Side-chain swaps in a minibinder against isopentenyl-diphosphate Delta-isomerase

The target, isopentenyl-diphosphate Delta-isomerase, has the sequence: MDEMLILVDAEDNSVGSQTKTLVHQQGLLHRAFSIFIFNSQGRLLLQQRAYGKYHSAGLWTNTCCGHPRWGEATQAAAQRRLQEEMGFSTELLQVSSFTYRAEVPGDLIEHEFDHIYVGLFDGEPQEDPEEAHSWLWVDIRQLAQEIKNDPDKFTVWFRTIMNNIDAAEIERWGKLGLR

The starting 77-residue minibinder is: QEEEEVIFRTTYFYEGDDGKLYKLIQTIYRNKNTGELKVKVTVYIHPDKPSGLLSKKEVEKNRESILEFAKERLKKQ

A model of the two together, with the target as the first chain:
Amino acid sequence: MDEMLILVDAEDNSVGSQTKTLVHQQGLLHRAFSIFIFNSQGRLLLQQRAYGKYHSAGLWTNTCCGHPRWGEATQAAAQRRLQEEMGFSTELLQVSSFTYRAEVPGDLIEHEFDHIYVGLFDGEPQEDPEEAHSWLWVDIRQLAQEIKNDPDKFTVWFRTIMNNIDAAEIERWGKLGLR
Amino acid sequence: QEEEEVIFRTTYFYEGDDGKLYKLIQTIYRNKNTGELKVKVTVYIHPDKPSGLLSKKEVEKNRESILEFAKERLKKQ
Repeated sequence: MDEMLILVDAEDNSVGSQTKTLVHQQGLLHRAFSIFIFNSQGRLLLQQRAYGKYHSAGLWTNTCCGHPRWGEATQAAAQRRLQEEMGFSTELLQVSSFTYRAEVPGDLIEHEFDHIYVGLFDGEPQEDPEEAHSWLWVDIRQLAQEIKNDPDKFTVWFRTIMNNIDAAEIERWGKLGLR
Repeated sequence: QEEEEVIFRTTYFYEGDDGKLYKLIQTIYRNKNTGELKVKVTVYIHPDKPSGLLSKKEVEKNRESILEFAKERLKKQ
């Protein structure tokens, strides 16, 4: 069953809906979210996308990504997907947003208005292996260097975030959960 | 629980030479007091045919590579 995504304009106003398949075939701008989960030591939880994923299979990325469904608030969608993919819940704070467009393997196009959420978790993920092949806690500064050295191991949206937002700012995201 | 934490996990699905489906889980534990790492591999018979099925040979190669990848990152922490 092909899910319906929210089409948006450059200011994130809803302008319609379309199937996930057509959205990625035509590069339509749609609403999305990216979740960054940190532990109390300031390390980021990465996931490696499962090999059965629609696109970017087997690539490393931030903790969890997804799309709100039609009629779903973005924060609620982020909470739902974190629980579904990684098997835990935590408070999520929206810290930024950005728009990007990139070609991805399979003649598909990612064109997203991406809402960035952060949260804190010190436990063990209970991931769905159909969604997340692997996960690992990593240091932000080391990660930023690894992305520059071997970008093809990481998803395009994750590379875009890590290359365009200062590592110090990303580290500050991890401290927001510590309060 | 108290002295060890799971800090990395990867999961594979493959078809064995016997035609059965398998789930392989590779986990790294860290001792909270010493920082020492321990690797555990567990294999189960899996009743359902998942998406993203690999061959047994692909699993063996990938499992070794990803374990090395994870250990390098974890040693720097």

The site centres on the target strand from H133 to V138, which pairs with the binder's first strand. Beside it, the binder's helix lies across target W60, L136 and E146, and a binder loop approaches target Y51 and E130. All structures and binding outcomes here are computational estimates, and none has been measured.

1. The first candidate is R30H/P50Q/S51T. Binder R30, on the second strand, sits near the like-charged target R43, while in the loop P50 grazes target E130 and S51 hydrogen-bonds to it. The prediction is a large regression from the starting design. No reliable pose emerges, so contacts cannot explain the loss.

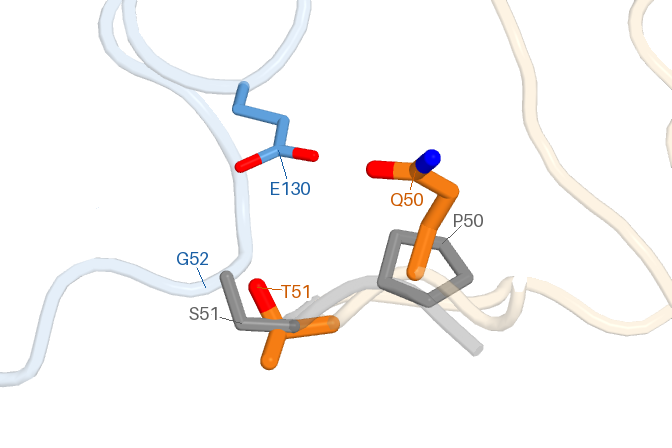
S51T and P50Q are shown near target G52 and E130, with old side chains gray, new ones orange and target residues blue. Dashes in these pictures mark polar contacts in a single prediction; the text goes by what most predictions agree on, which may be fewer bonds.

2. T11Y changes a first-strand threonine that rests on target P129 and pairs its backbone with H133. The model says this swap greatly weakens the interface. The binder's placement becomes uncertain, perhaps because a rigid ring is too bulky beside the paired strands.

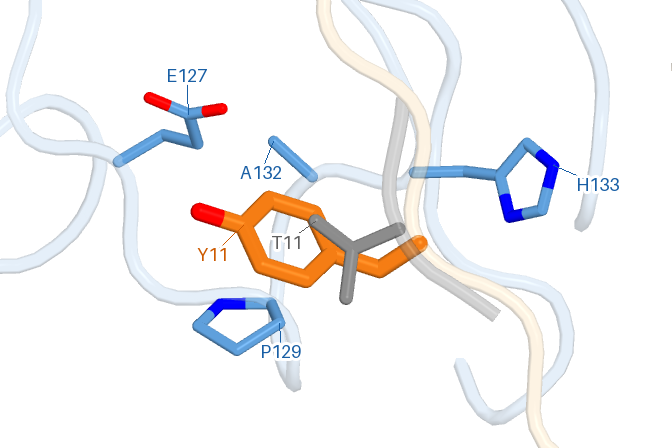
T11Y is shown with target E127, P129, A132 and H133.

3. In R9Y/T10Q/P50A, the outgoing R9 forms salt bridges with target E124 and E127 and lies against W135, T10 hydrogen-bonds to H133 and S134, and P50 skims E130. The candidate is flagged for a large predicted loss of affinity. It has no dependable pose; losing the strand's polar contacts is a plausible cause, though no swap is isolated.

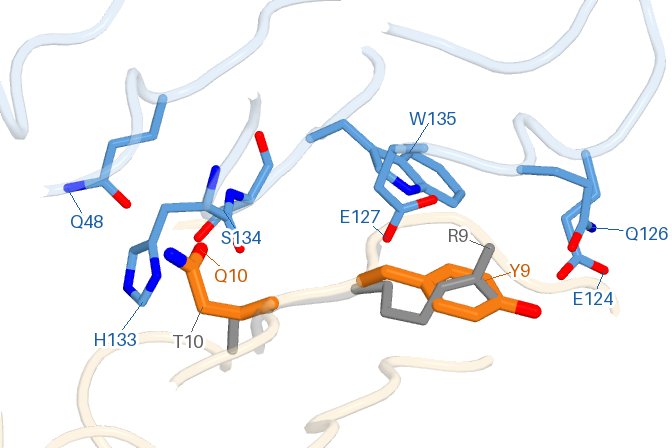
R9Y and T10Q are laid onto the earlier pose, beside target E124, E127, H133, S134 and W135.

4. F8Y adds a hydroxyl to a first-strand ring that contacts target L136. Its computed effect on binding is strongly unfavorable. The complex cannot be placed with confidence, but burying a hydroxyl without a partner could explain the cost.

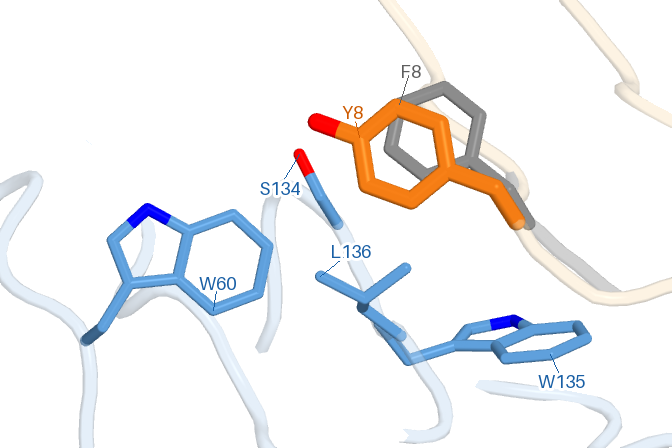
F8Y is shown among target W60, S134, W135 and L136.

5. Q77E alters the binder's last residue, which leans on target R43 and hydrogen-bonds to the D139 backbone. With this swap present, the binder's hold is expected to loosen. The pose is uncertain, although glutamate's inability to donate a side-chain hydrogen bond may matter. The starting design still stands.

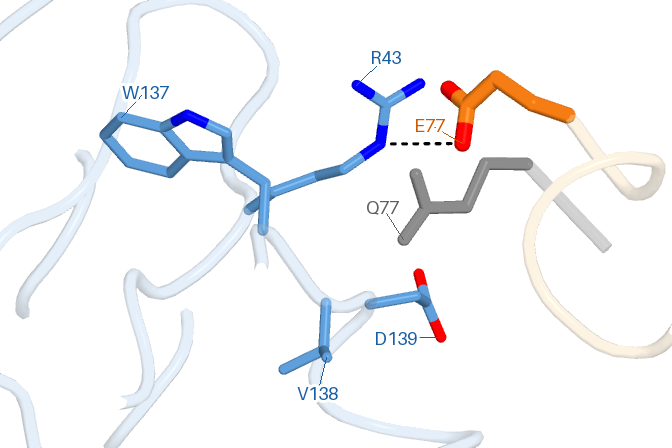
Q77E is shown with target R43, W137, V138 and D139.

6. R73M replaces a helix arginine that touches target L136 and forms a salt bridge with E146. The prediction is a large improvement on the best design so far, and the swap is kept. Methionine nestles among target L136, V138, L143 and E146, and binder F69 now reaches E146, although L54 and Q77 lose contacts. A flexible nonpolar chain apparently suits this largely hydrophobic patch better than a charged one.

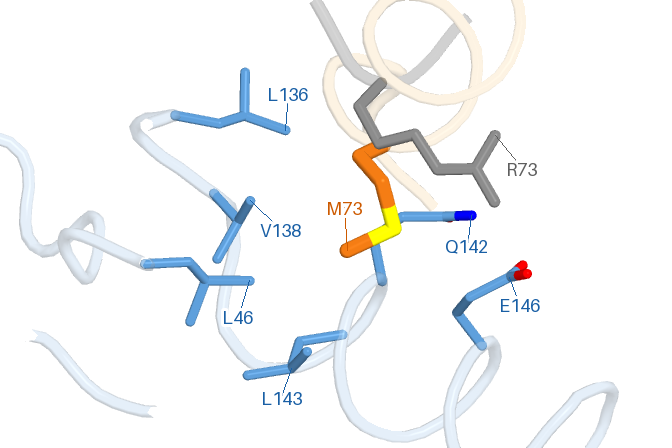
R73M is shown against target L136, V138, L143 and E146.

7. I7V/R30E/S51K changes I7, which packs and pairs with target W137, R30, near target R43, and S51, bonded to target E130. The model says the interface strengthens, and all three swaps carry forward. V7 preserves the W137 contacts, E30 forms a salt bridge with R43, and K51 only brushes the target. Binder M73 also gains a backbone bond to target D139. Turning repulsion into attraction is a likely contributor, but is not tested alone.

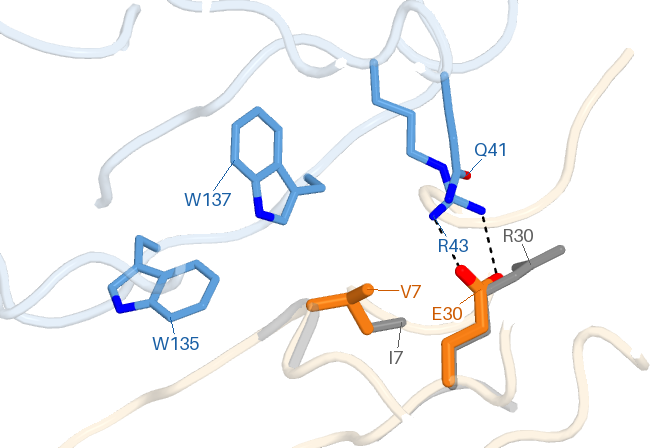
I7V and R30E are shown with target Q41, R43, W135 and W137.

8. E72K/M73I/L74M alters the helix where E72 hydrogen-bonds to target Q142, M73 fills the hydrophobic patch and L74 meets target L136 and R43. Predicted affinity is about unchanged, and the swaps are not kept. K72 pairs with target E146, I73 retains most of methionine's contacts except L143, and M74 behaves like leucine. Aliphatic chains of similar size seem acceptable here.

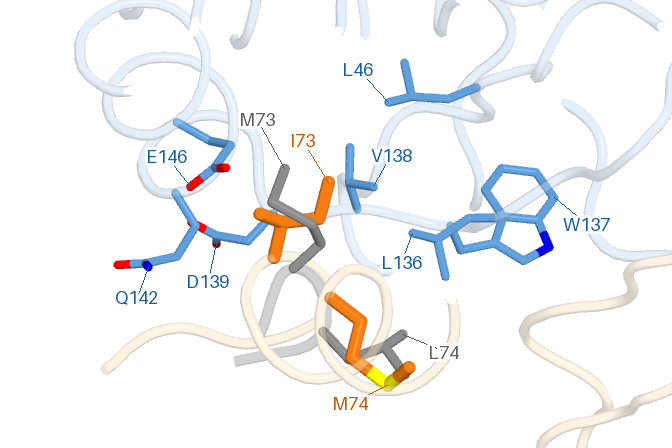
M73I and L74M are shown near target L136, V138, D139, Q142 and E146.

9. E30K/L74A/Q77I replaces the glutamate paired with target R43, the leucine on L136, and a glutamine now contacting R141, Q142 and Q145. The computed effect on binding is roughly null, so the candidate is set aside. K30 and A74 make no lasting contact, while I77 settles against target R43, W137, V138 and D139. That packing may offset the losses, and the salt bridge appears dispensable in this setting.

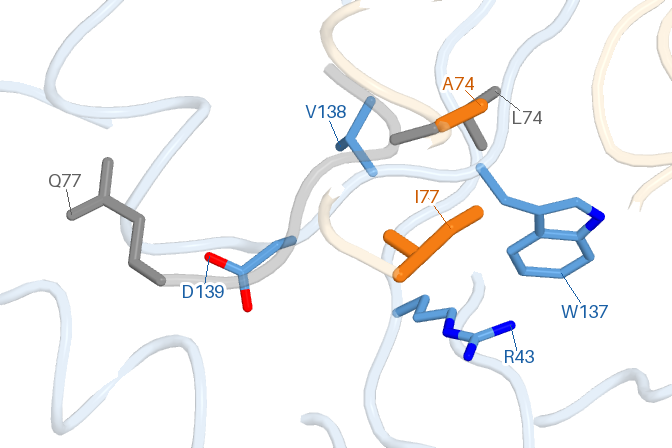
Q77I and L74A are shown by target R43, W137, V138 and D139, with the old binder laid onto the new pose.

10. T11N/K75R/K76H changes the threonine beside target P129 and H133, along with two tail lysines that scarcely reach the target. With these swaps, the binder's hold is expected to stay much the same, and none is adopted. N11 preserves strand pairing and adds hydrogen bonds to target E127 and the H133 backbone, while R75 and H76 remain peripheral. The new bonds may only repay the cost of displacing water.

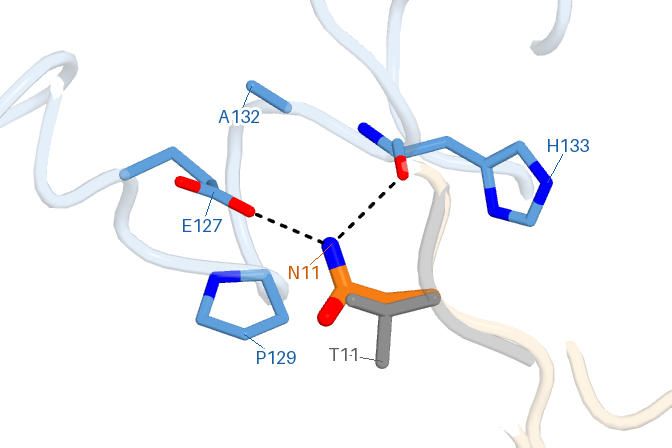
T11N is shown with target E127, P129, A132 and H133.

11. T11K/P50N/F69L swaps the same threonine, the proline near target E130, and a helix phenylalanine spanning target W60, L136, E146, K153 and F154. The prediction is a large regression from the best design so far. K11 trades P129 packing for a salt bridge with E127, N50 makes no steady contact, and L69 reaches only W60. Losing the broad aromatic surface probably hurts, though the other swaps may share responsibility.

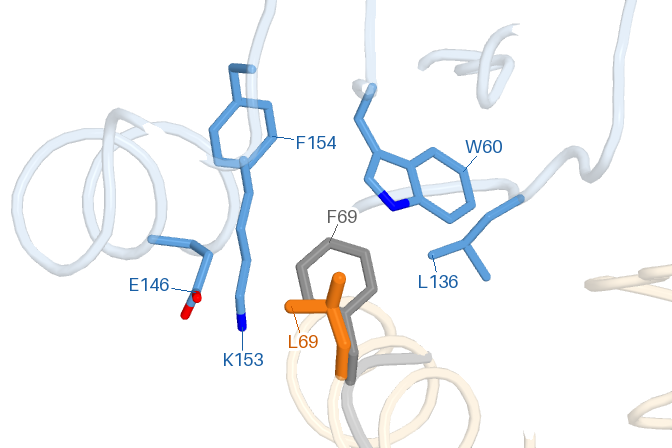
F69L is shown among target W60, L136, E146, K153 and F154.

12. M73W enlarges the binder residue that sits among target L136, V138 and L143 and bonds to the D139 backbone. The model says the interface weakens. Tryptophan reaches target L46 and F154, but the D139 bond disappears, as do bonds from binder E72 to Q142 and L74 to R43. The large ring may push the end of the helix out of place.

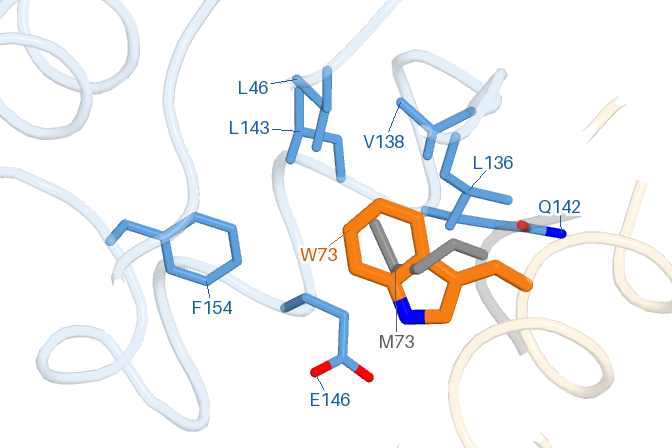
M73W is shown with target L46, L136, V138, L143 and F154.

13. A70L/E72I/K76R changes helix residues touching target L136 and Q142, respectively, and a tail lysine at the interface margin. The candidate is flagged for a predicted loss of affinity. L70 still meets only L136, I72 touches target E146 and bonds to Q142 through its backbone, and R76 has no stable partner. Binder M73 loses its D139 bond, perhaps because added bulk shifts the helix.

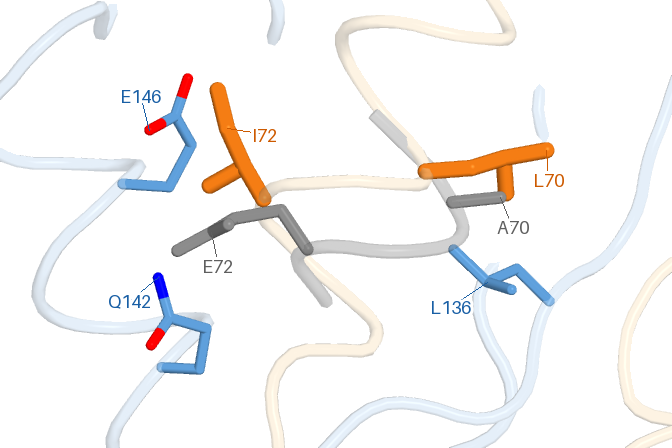
E72I and A70L are shown beside target L136, Q142 and E146.

14. In G52Y/L54M/N62S, the binder's loop G52 and helix N62 barely reach target Y51, and loop L54 has no steady partner. The computed effect on binding is favorable, and all three swaps are kept. Binder Y52 and M54 both press against target Y51, S62 sits free, and the K51 backbone bonds to target E130. Covering the target's tyrosine ring plausibly supplies the gain, although the contributions are not separated.

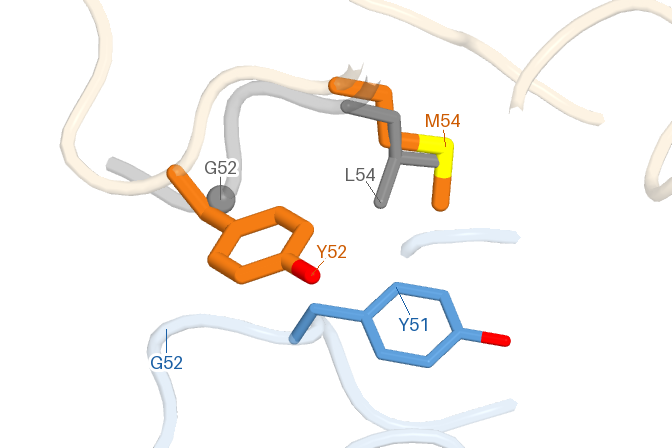
Binder swaps G52Y and L54M are shown with target Y51 and G52.

15. S55D/I66F/K71E changes a helix isoleucine resting on target W60 and two residues without lasting contacts. With these swaps present, the hold is expected to loosen. F66 meets target Q48 and H133 instead of W60, binder F69 loses K153 and F154, and D55 and E71 remain unengaged. The ring may fit poorly beside W60, though the added negative charge could also matter.

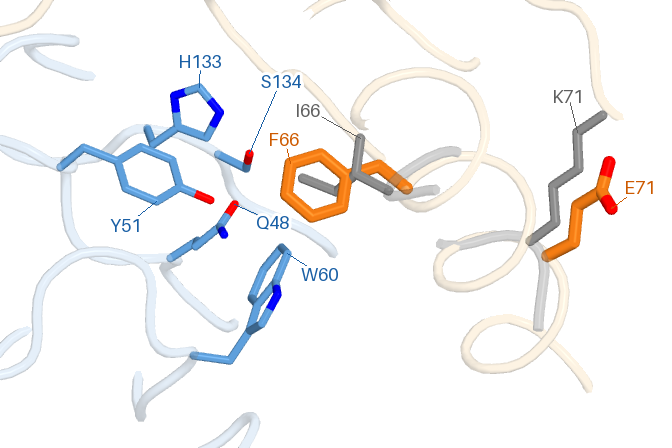
I66F and K71E are shown with target Q48, Y51, W60 and H133.

16. Y52F removes the hydroxyl from the binder ring lying on target Y51. The prediction is essentially no change from the best design so far, so tyrosine stays. Phenylalanine makes the same contact, suggesting that the hydroxyl contributes little.

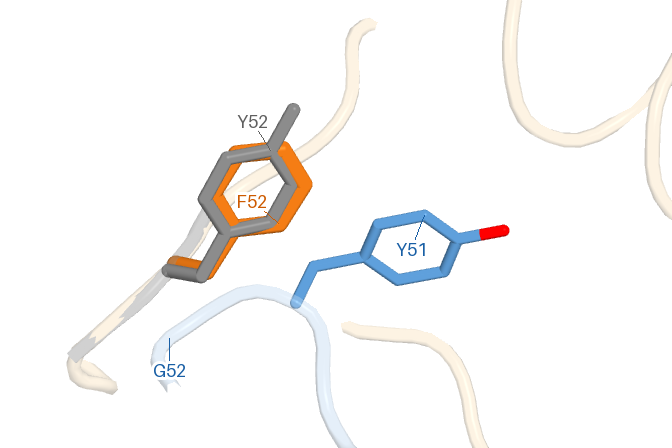
Binder swap Y52F is shown beside target Y51 and G52.

The best design overall carries I7V/R30E/S51K/G52Y/L54M/N62S/R73M and has a confidently modelled interface, with predicted binding far better than at the start: QEEEEVVFRTTYFYEGDDGKLYKLIQTIYENKNTGELKVKVTVYIHPDKPKYLMSKKEVEKSRESILEFAKEMLKKQ

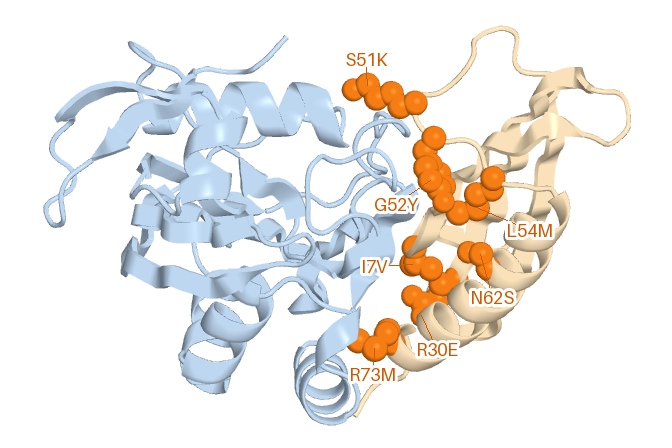
The final complex shows the target in pale blue, the binder in pale orange and side chains that differ from the start as orange spheres.

The predictions favor a binder strand paired along target H133 to W137, with phenylalanine at 8 on L136, arginine at 9 facing E124 and E127, and small polar residues at 10 and 11. On the helix, they favor isoleucine at 66 against target W60, phenylalanine at 69, alanine at 70 and, most clearly, a medium-sized nonpolar chain such as methionine at 73. An aromatic ring at binder 52 and methionine at 54 suit target Y51, while glutamate at 30 complements target R43 without appearing essential.

Single swaps argue against tyrosine at 8 or 11, arginine or tryptophan at 73 and, in the starting design, glutamate at 77. Replacing binder R9 and T10, shrinking F69, or enlarging I66 or A70 also looks unfavorable, though those predictions rest on combined swaps.